# Mutating a minibinder against a fungal phosphopantetheinyl transferase domain

The target is a 4'-phosphopantetheinyl transferase domain-containing protein from Apiospora, possibly just one domain of it. Every structure and outcome here is computed, and nothing has been measured.

Target sequence: MSHLGLGNDICHIPRIYRILTSCHAQRFIARVLTAEERSEPRPRALLQCIPPRSSSRVDQSDAPWATGASDNRIPNVWNAAVFMAGRFAAKEAAIKAHSSRRLTFEDIRILRTRPAARPLSVSNGEEKEAEGGDAATNDAALSSGPPVAVIKGYPPGQPDTTAMLSISHDGDYAAAVCLSVQGVP

Starting binder: DDDYDYLVIWIRASDDDDVDDDDVADAAEMLGGDEPLRRFARRFLRNPGRDTYHAARIARFLRRVLARLQ

A model of the two together, with the target as the first chain:
């Protein structure tokens, strides 16, 4: 007996940006991304501009350019916020799509599949620059394959499952839709 | 009001069953102290209407925050 689960979420990127310019940034990243996700090359490269939480210096929790005005945004932090907002929206959509379980962000990993027959010809500067708006890598972003959500199996010992995702960004918003099939015959 | 909306994003990223003193301290810092946090929590619990889909998760987190501030 199969059931479809459908969920969506919309995330306001400037709110994520404000967190990432604050002393709470590393805790937020750890709440949204699993350790496995944080160790992957793309997330690591996108997030390396965020300072370690152990800094004893006040990072000016109200830095002048953290007010949300688009002209005052720190570009590398903005790109990190775009990425994190997409992942936040995707995991929220996955939670909504699995109404029979109480999922947390730790239960969910986001993976991008790649077409096996398609070589990556993008620059060695990481796939993320295409997602960050680098025109030179737009073809790589289009050819990377869709994201999927990997849901930790429950109870322990059960296999993980997957759900389909679609993630989009426009202006100051990231949006995601998740479709899951539960009760596979 | 928009200035405090980022706290809601922070709370949505939390596991509301595992609120600790660091979570309370972080939330208090975001709002400017324990008393502003207490006021926000009480106001939200009275009328959680803006984020109705997530309201139960946020309410549970804020109840645990209030318990730890006592």
């Amino acid at each position: 007996m199969s059931h479809l689960g459908l969920g969506n979420d919309i995330c306001h990127i400037p709110r994520i940006y404000r967190i990432l310019t604050s002393c709470h940034a590393q805790r937020f990243i750890a709440r949204v991304l699993t350790a496995e996700e944080r160790s992957e090359p793309r997330p690591r490269a996108l997030l390396q501009c965020i300072p370690p939480r152990s800094s004893s210096r006040v990072d000016q929790s109200d830095a002048p350019w953290a007010t949300g005005a688009s002209d005052n945004r720190i570009p590398n932090v903005w790109n990190a916020a775009v990425f994190m907002a997409g992942r936040f929206a995707a995991k929220e959509a996955a939670i909504k799509a699995h109404s029979s379980r109480r999922l947390t962000f730790e239960d969910i990993r986001i993976l991008r599949t790649r077409p096996a027959a398609r070589p990556l010809s993008v620059s060695n500067g990481e796939e993320k620059e295409a997602e960050g708006g680098d025109a030179a890598t737009n073809d790589a972003a289009l050819s990377s394959g869709p994201p999927v959500a990997v849901i930790k199996g429950y109870p322990p010992g059960q296999p993980d499952t997957t759900a389909m995702l679609s993630i989009s960004h426009d202006g100051d918003y990231a949006a995601a839709v998740c479709l899951s099939v539960q009760g596979v015959p | 009001d928009d200035d405090y909306d980022y706290l809601v994003i922070w709370i949505r990223a939390s596991d509301d069953d595992d609120v600790d003193d660091d979570d309370v301290a972080d939330a208090a810092e975001m709002l400017g102290g324990d008393e502003p946090l207490r006021r926000f929590a009480r106001r939200f619990l009275r009328n959680p209407g803006r984020d109705t889909y997530h309201a139960a998760r946020i309410a549970r987190f804020l109840r645990r925050v209030l318990a730890r501030l006592q």

The 70-residue binder lays its first helix across a hydrophobic patch, where Tyr6, Ile9, Trp10 and Ala13 together cover target Ile19, Phe28 and Phe88. Acidic binder residues pair with the surrounding target Arg15, Arg18, Arg27, Arg31 and Arg102. Binder helix 2 rests against target His24, while binder Arg12 and Arg57 both reach target Glu92.

Each step mutates the reference, the best design so far, and is compared with it.

1. Binder Asp5 goes to Tyr and His54 to Tyr. Asp5, in helix 1, forms a salt bridge with target Arg15, while His54, in helix 4, grazes target Asp9, Glu92 and Lys96. The pair is predicted to destabilize the complex. The variant cannot be placed reliably, so its contacts offer no explanation.

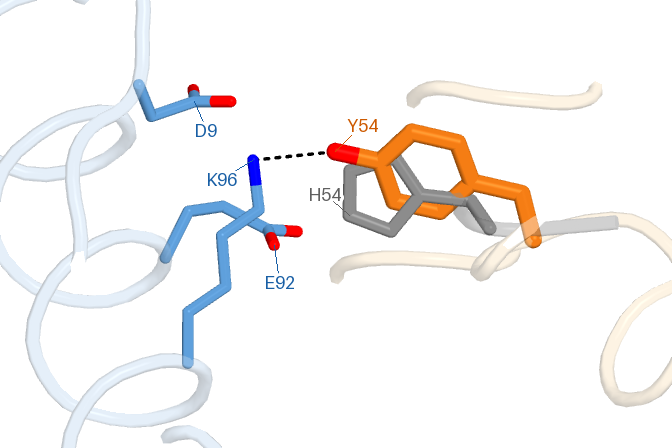
His54 to Tyr beside target Asp9, Glu92 and Lys96, with the old side chain gray, the new one orange and target residues blue. Here and below, any dashes link polar atoms that lie close in one sampled model; the text counts only contacts that most of the models share.

2. Binder Asp22 goes to Lys and His54 to Met. Asp22, in helix 2, brushes target Arg27, and His54 lies at the edge of the interface. Predicted affinity decreases. No dependable pose emerges, though a lysine near target Arg27 could plausibly be repelled.

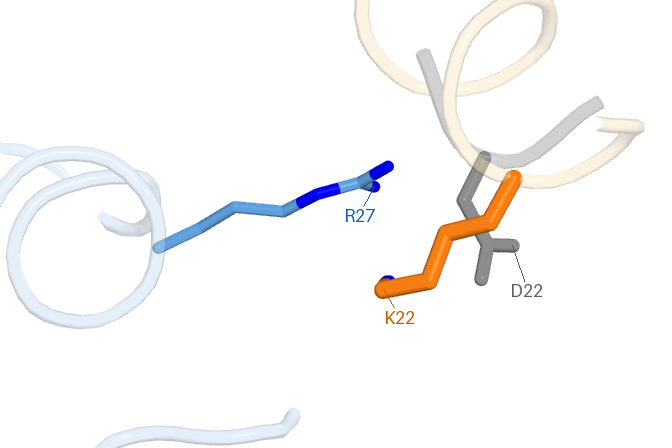
Asp22 to Lys beside target Arg27.

3. Binder Asp22 goes to Glu and Phe61 to Tyr. Asp22 only just reaches target Arg27, and Phe61, in helix 4, has no lasting contact. The variant comes out ahead in the prediction and becomes the reference. Glu22 lies against target Arg27, makes a backbone hydrogen bond with it, and forms salt bridges with it and target Arg53. Tyr61 skims target Arg31, and binder His54 gains a hydrogen bond to target Glu92. The longer acid probably reaches the arginines better, although Tyr61 may contribute.

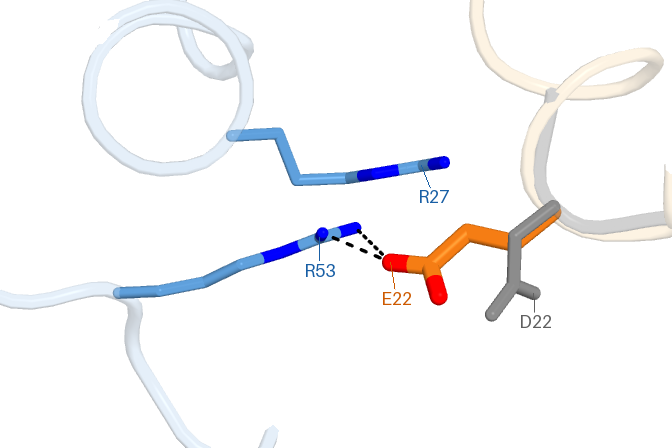
Asp22 to Glu with target Arg27 and Arg53.

4. Binder Trp10 goes to Tyr and Glu29 to Asp. Trp10 nestles among target His24, Arg27, Phe28 and Arg31, and Glu29, in helix 2, leans on target His24. The combination is expected to hurt. Asp29 still meets target His24, but Tyr10 keeps only target Phe28 and Arg31. Reduced coverage may matter in this setting, but neither mutation is tested alone.

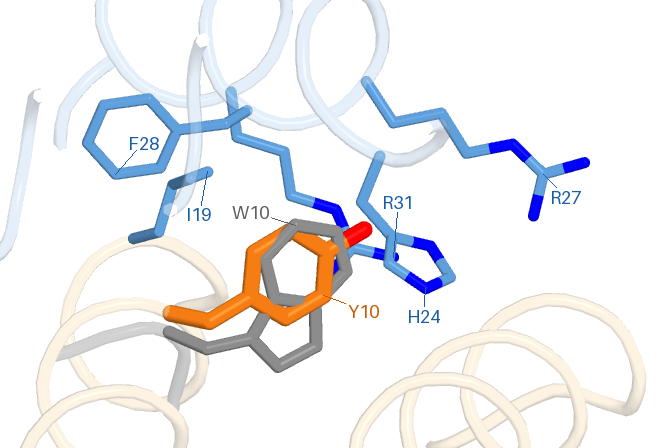
Trp10 to Tyr among target Ile19, His24, Arg27, Phe28 and Arg31.

5. Binder Tyr6 goes to Trp, Asp18 to Ala and Glu29 to Asp. Tyr6 rests on target Arg18 and Ile19, Glu29 touches target His24, and the loop residue Asp18 has no regular partner. Predicted affinity increases, and all three are carried forward. Trp6 extends to target Ser22 and His24, and Asp29 hydrogen-bonds to that histidine. At target Glu92, a salt bridge from binder Arg57 replaces the hydrogen bond from binder His54. The broader ring may cover more surface, though the credit cannot be divided.

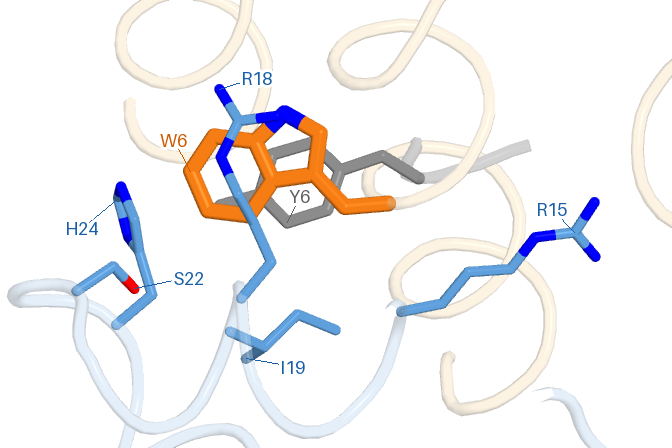
Tyr6 to Trp with target Arg15, Arg18, Ile19, Ser22 and His24.

6. Binder Ser14 goes to Tyr and Asp15 to Glu, both in the loop after helix 1. Ser14 hydrogen-bonds to target Arg31, while Asp15 pairs with target Arg102 and touches target Thr104. The change is predicted to be severely damaging. Tyr14 lies against target Arg31 without the hydrogen bond, and binder positions 15 and 16 lose their salt bridges. Binder Trp6 also leaves target His24, and binder Trp10 stops packing against target Arg31. Extra bulk in this loop may unsettle the neighboring helix.

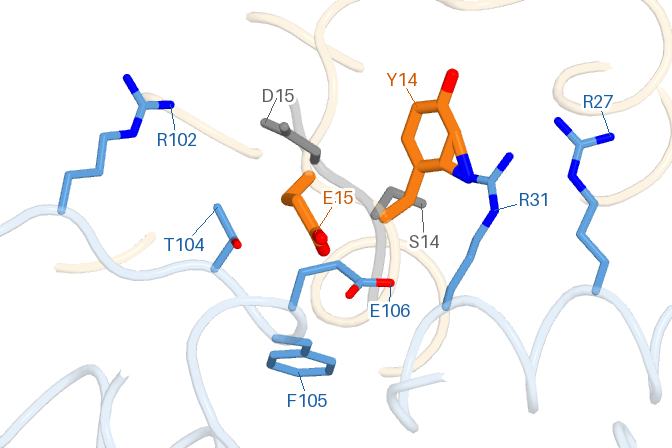
Ser14 to Tyr and Asp15 to Glu near target Arg27, Arg31, Arg102 and Thr104.

7. Binder Asp3 goes to Tyr and Tyr53 to Glu. Asp3, near the N-terminus, now only grazes target Arg18, and Tyr53, in helix 4, lies against target Lys96. The variant comes out behind in the prediction. Tyr3 remains marginal, while Glu53 forms a salt bridge with target Lys96 but sits near target Asp9. Repulsion between the acids, with the loss of ring packing, may outweigh the new pairing.

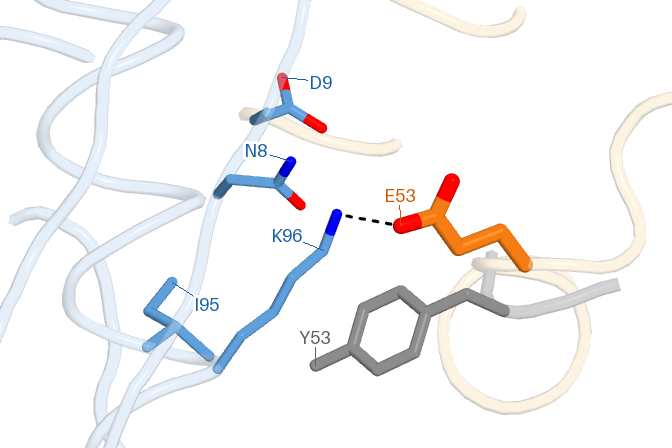
Tyr53 to Glu with target Asn8, Asp9, Ile95 and Lys96.

8. Binder Met30 goes to Ser and Arg57 to Gly. Met30, in helix 2, presses on target His24, and binder Arg57, in helix 4, pairs with target Glu92. These mutations are predicted to destabilize the complex. The binder sits differently, with Ser30 hydrogen-bonding to target His24 and Gly57 making no steady contact. The lost salt bridge is a possible cause, as is glycine's tendency to loosen helices.

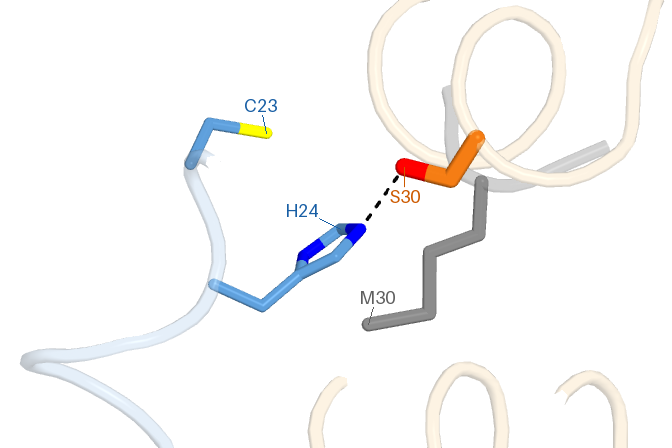
Met30 to Ser beside target Cys23 and His24.

9. Binder Asp5 goes to Ala and Ser14 to Gly. Asp5 forms a salt bridge with target Arg15, and Ser14 a hydrogen bond with target Arg31. The pair is predicted to be advantageous and joins the reference. Both of those polar links disappear, though Ala5 still touches target Arg15. Binder Trp10 gains a backbone hydrogen bond to target Arg31, and binder Ala13 and Asp26 settle against target Phe105 and Arg27, respectively. Binder Trp6 loses target His24, and binder Asp20 its salt bridge to target Arg27. Glycine may let the end of helix 1 seat more comfortably, but its effect is not isolated.

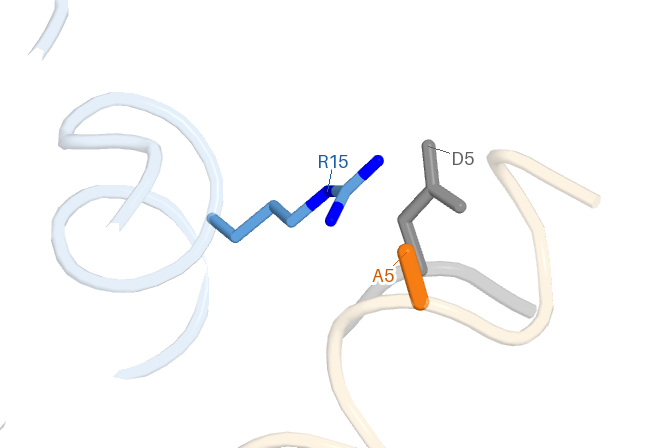
Asp5 to Ala beside target Arg15.

10. Binder Ile9 goes to Ala and Trp10 to Tyr. Ile9 sits among target Arg15, Ile19, Phe28 and Phe88, while Trp10 spans target His24, Arg27, Phe28 and Arg31. Predicted affinity decreases. Ala9 reaches only target Arg15, and Tyr10 keeps target Phe28 and Arg31, including the backbone hydrogen bond. Alanine probably leaves the hydrophobic patch underfilled.

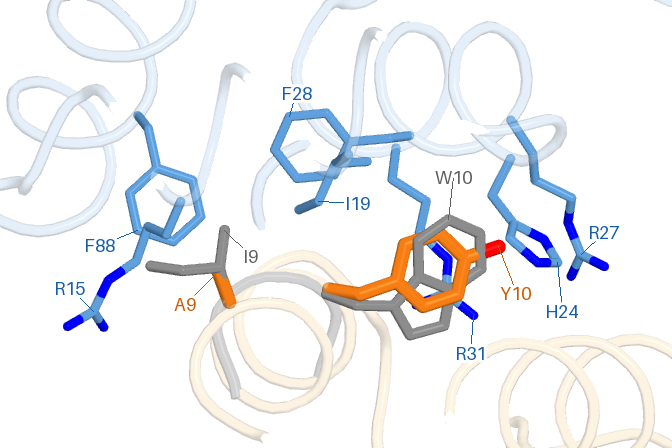
Ile9 to Ala and Trp10 to Tyr with target Arg15, Ile19, Phe28, Arg31 and Phe88.

11. Binder Ile9 to Ala and Trp10 to Tyr recur, joined by Ala67 to Arg. Ile9 and Trp10 cover the hydrophobic patch, whereas Ala67, in helix 4, has no consistent contact. The set is expected to hurt. Tyr10 now reaches target Ile19 and His24 as well as Phe28 and Arg31, but Ala9 meets only target Phe88, and Arg67 finds no partner. The missing isoleucine is again a likely cause.

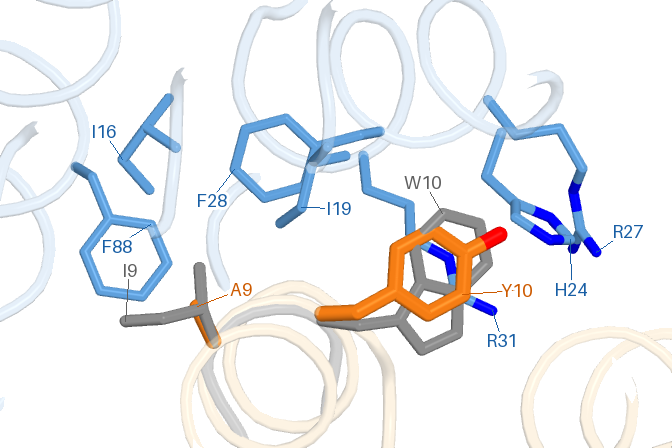
Ile9 to Ala and Trp10 to Tyr with target Ile19, His24, Phe28, Arg31 and Phe88.

12. Binder Asp16 goes to Ala and Pro48 to Gly, both in loops. Asp16 pairs with target Arg102, and Pro48 has no stable contact. The variant comes out far behind in the prediction. It has no reliable pose to interpret. A more flexible loop at position 48 might disturb the fold, alone or together with the lost charge.

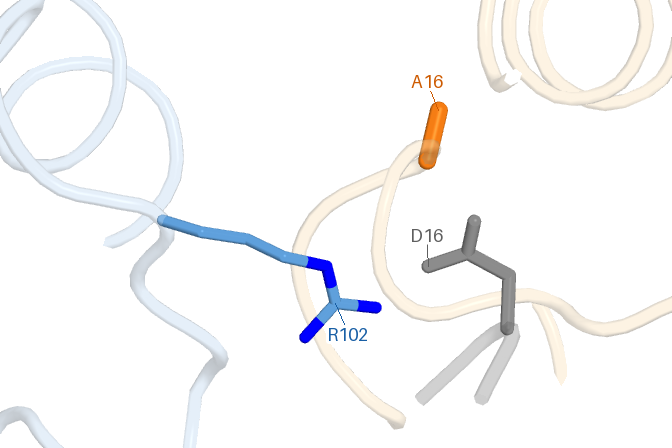
Asp16 to Ala near target Arg102, with the variant laid onto the reference pose.

13. Binder Ala5 goes to Asp and Trp6 to Tyr, restoring the starting residues. Ala5 touches target Arg15, and Trp6 covers target Arg18, Ile19 and Ser22. The reversal is predicted to be damaging. Asp5 touches target Arg15 without recovering its salt bridge, and Tyr6 trades packing against target Ser22 for a hydrogen bond. This stretch seems to prefer nonpolar coverage.

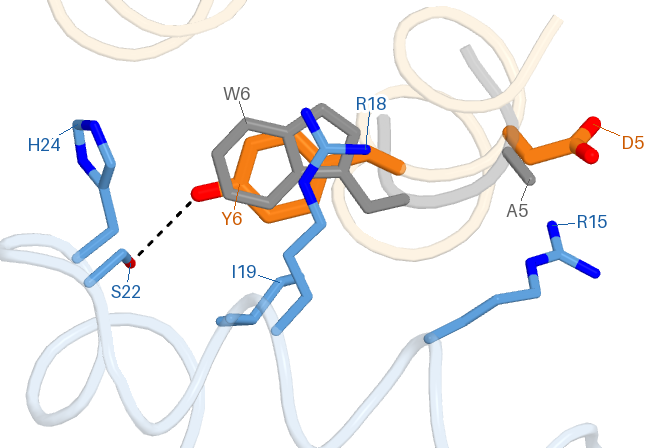
Ala5 to Asp and Trp6 to Tyr with target Arg15, Arg18, Ile19, Ser22 and His24.

14. Binder Asp26 goes to Arg and Asp29 to Asn. Both helix 2 acids hydrogen-bond to target His24, and Asp26 also forms a salt bridge with target Arg27. Predicted affinity decreases sharply. No trustworthy pose is found, but turning an acidic face more positive probably sets it against the target's arginines.

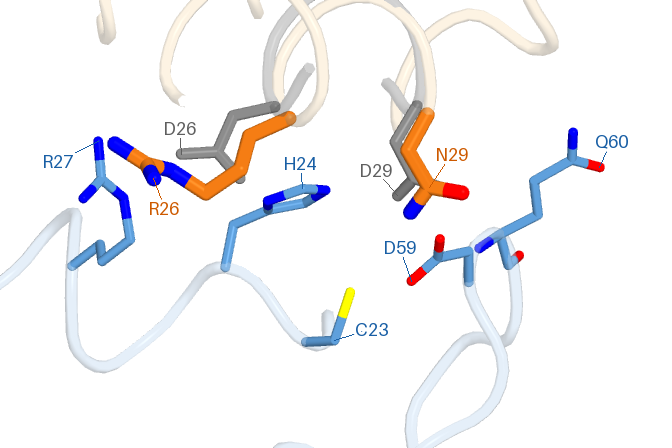
Asp26 to Arg and Asp29 to Asn near target Cys23, His24 and Arg27, with the variant laid onto the reference pose.

15. Binder Trp10 goes to Tyr and Asp16 to Ala. Trp10 contacts target His24, Arg27, Phe28 and Arg31, and Asp16 pairs with target Arg102. The combination is predicted to stabilize the complex and becomes the reference. Tyr10 exchanges target His24 for Ile19 and keeps the other contacts, while binder positions 15 and 16 give up their salt bridges. Target Arg31 gains packing from binder Ala13, which leaves target Phe105, and a hydrogen bond from binder Tyr61. A closer fit around that arginine may offset the losses. Both mutations appeared in losing variants, so their companions or context evidently matter.

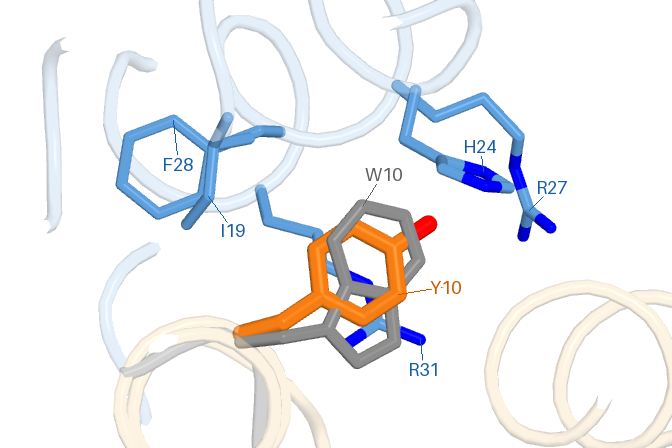
Trp10 to Tyr among target Ile19, His24, Arg27, Phe28 and Arg31.

The step 15 design is the best overall and comes out far ahead of the start in the prediction, with a confidently modelled interface. It carries Asp5 to Ala, Tyr6 to Trp, Trp10 to Tyr, Ser14 to Gly, Asp16 to Ala, Asp18 to Ala, Asp22 to Glu, Glu29 to Asp and Phe61 to Tyr.

Final binder: DDDYAWLVIYIRAGDADAVDDEDVADAADMLGGDEPLRRFARRFLRNPGRDTYHAARIARYLRRVLARLQ

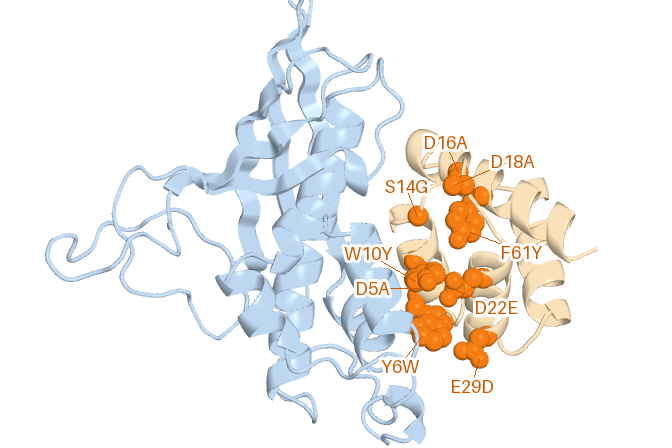
The final complex, with the target pale blue, the binder pale orange and side chains that differ from the start as orange spheres.

For this target, the predictions favor a hydrophobic face on binder helix 1 over target Ile19, Phe28 and Phe88: a broad aromatic at 6, a bulky aliphatic at 9, an aromatic at 10 and alanine at 13, flanked by small residues at 5 and 14. They also favor acids at binder 22, 23, 26 and 29, facing target His24 and the nearby arginines. Binder Arg12 and Arg57 complement target Glu92, while tyrosines at binder 53 and 61 meet target Lys96 and Arg31. Some loop salt bridges to target Arg102 appear dispensable. Although no mutation was tried alone, the predictions argue against shrinking binder position 9, enlarging 14 and 15, or placing positive charge on helix 2, an acid at 53 or glycine at 48 or 57.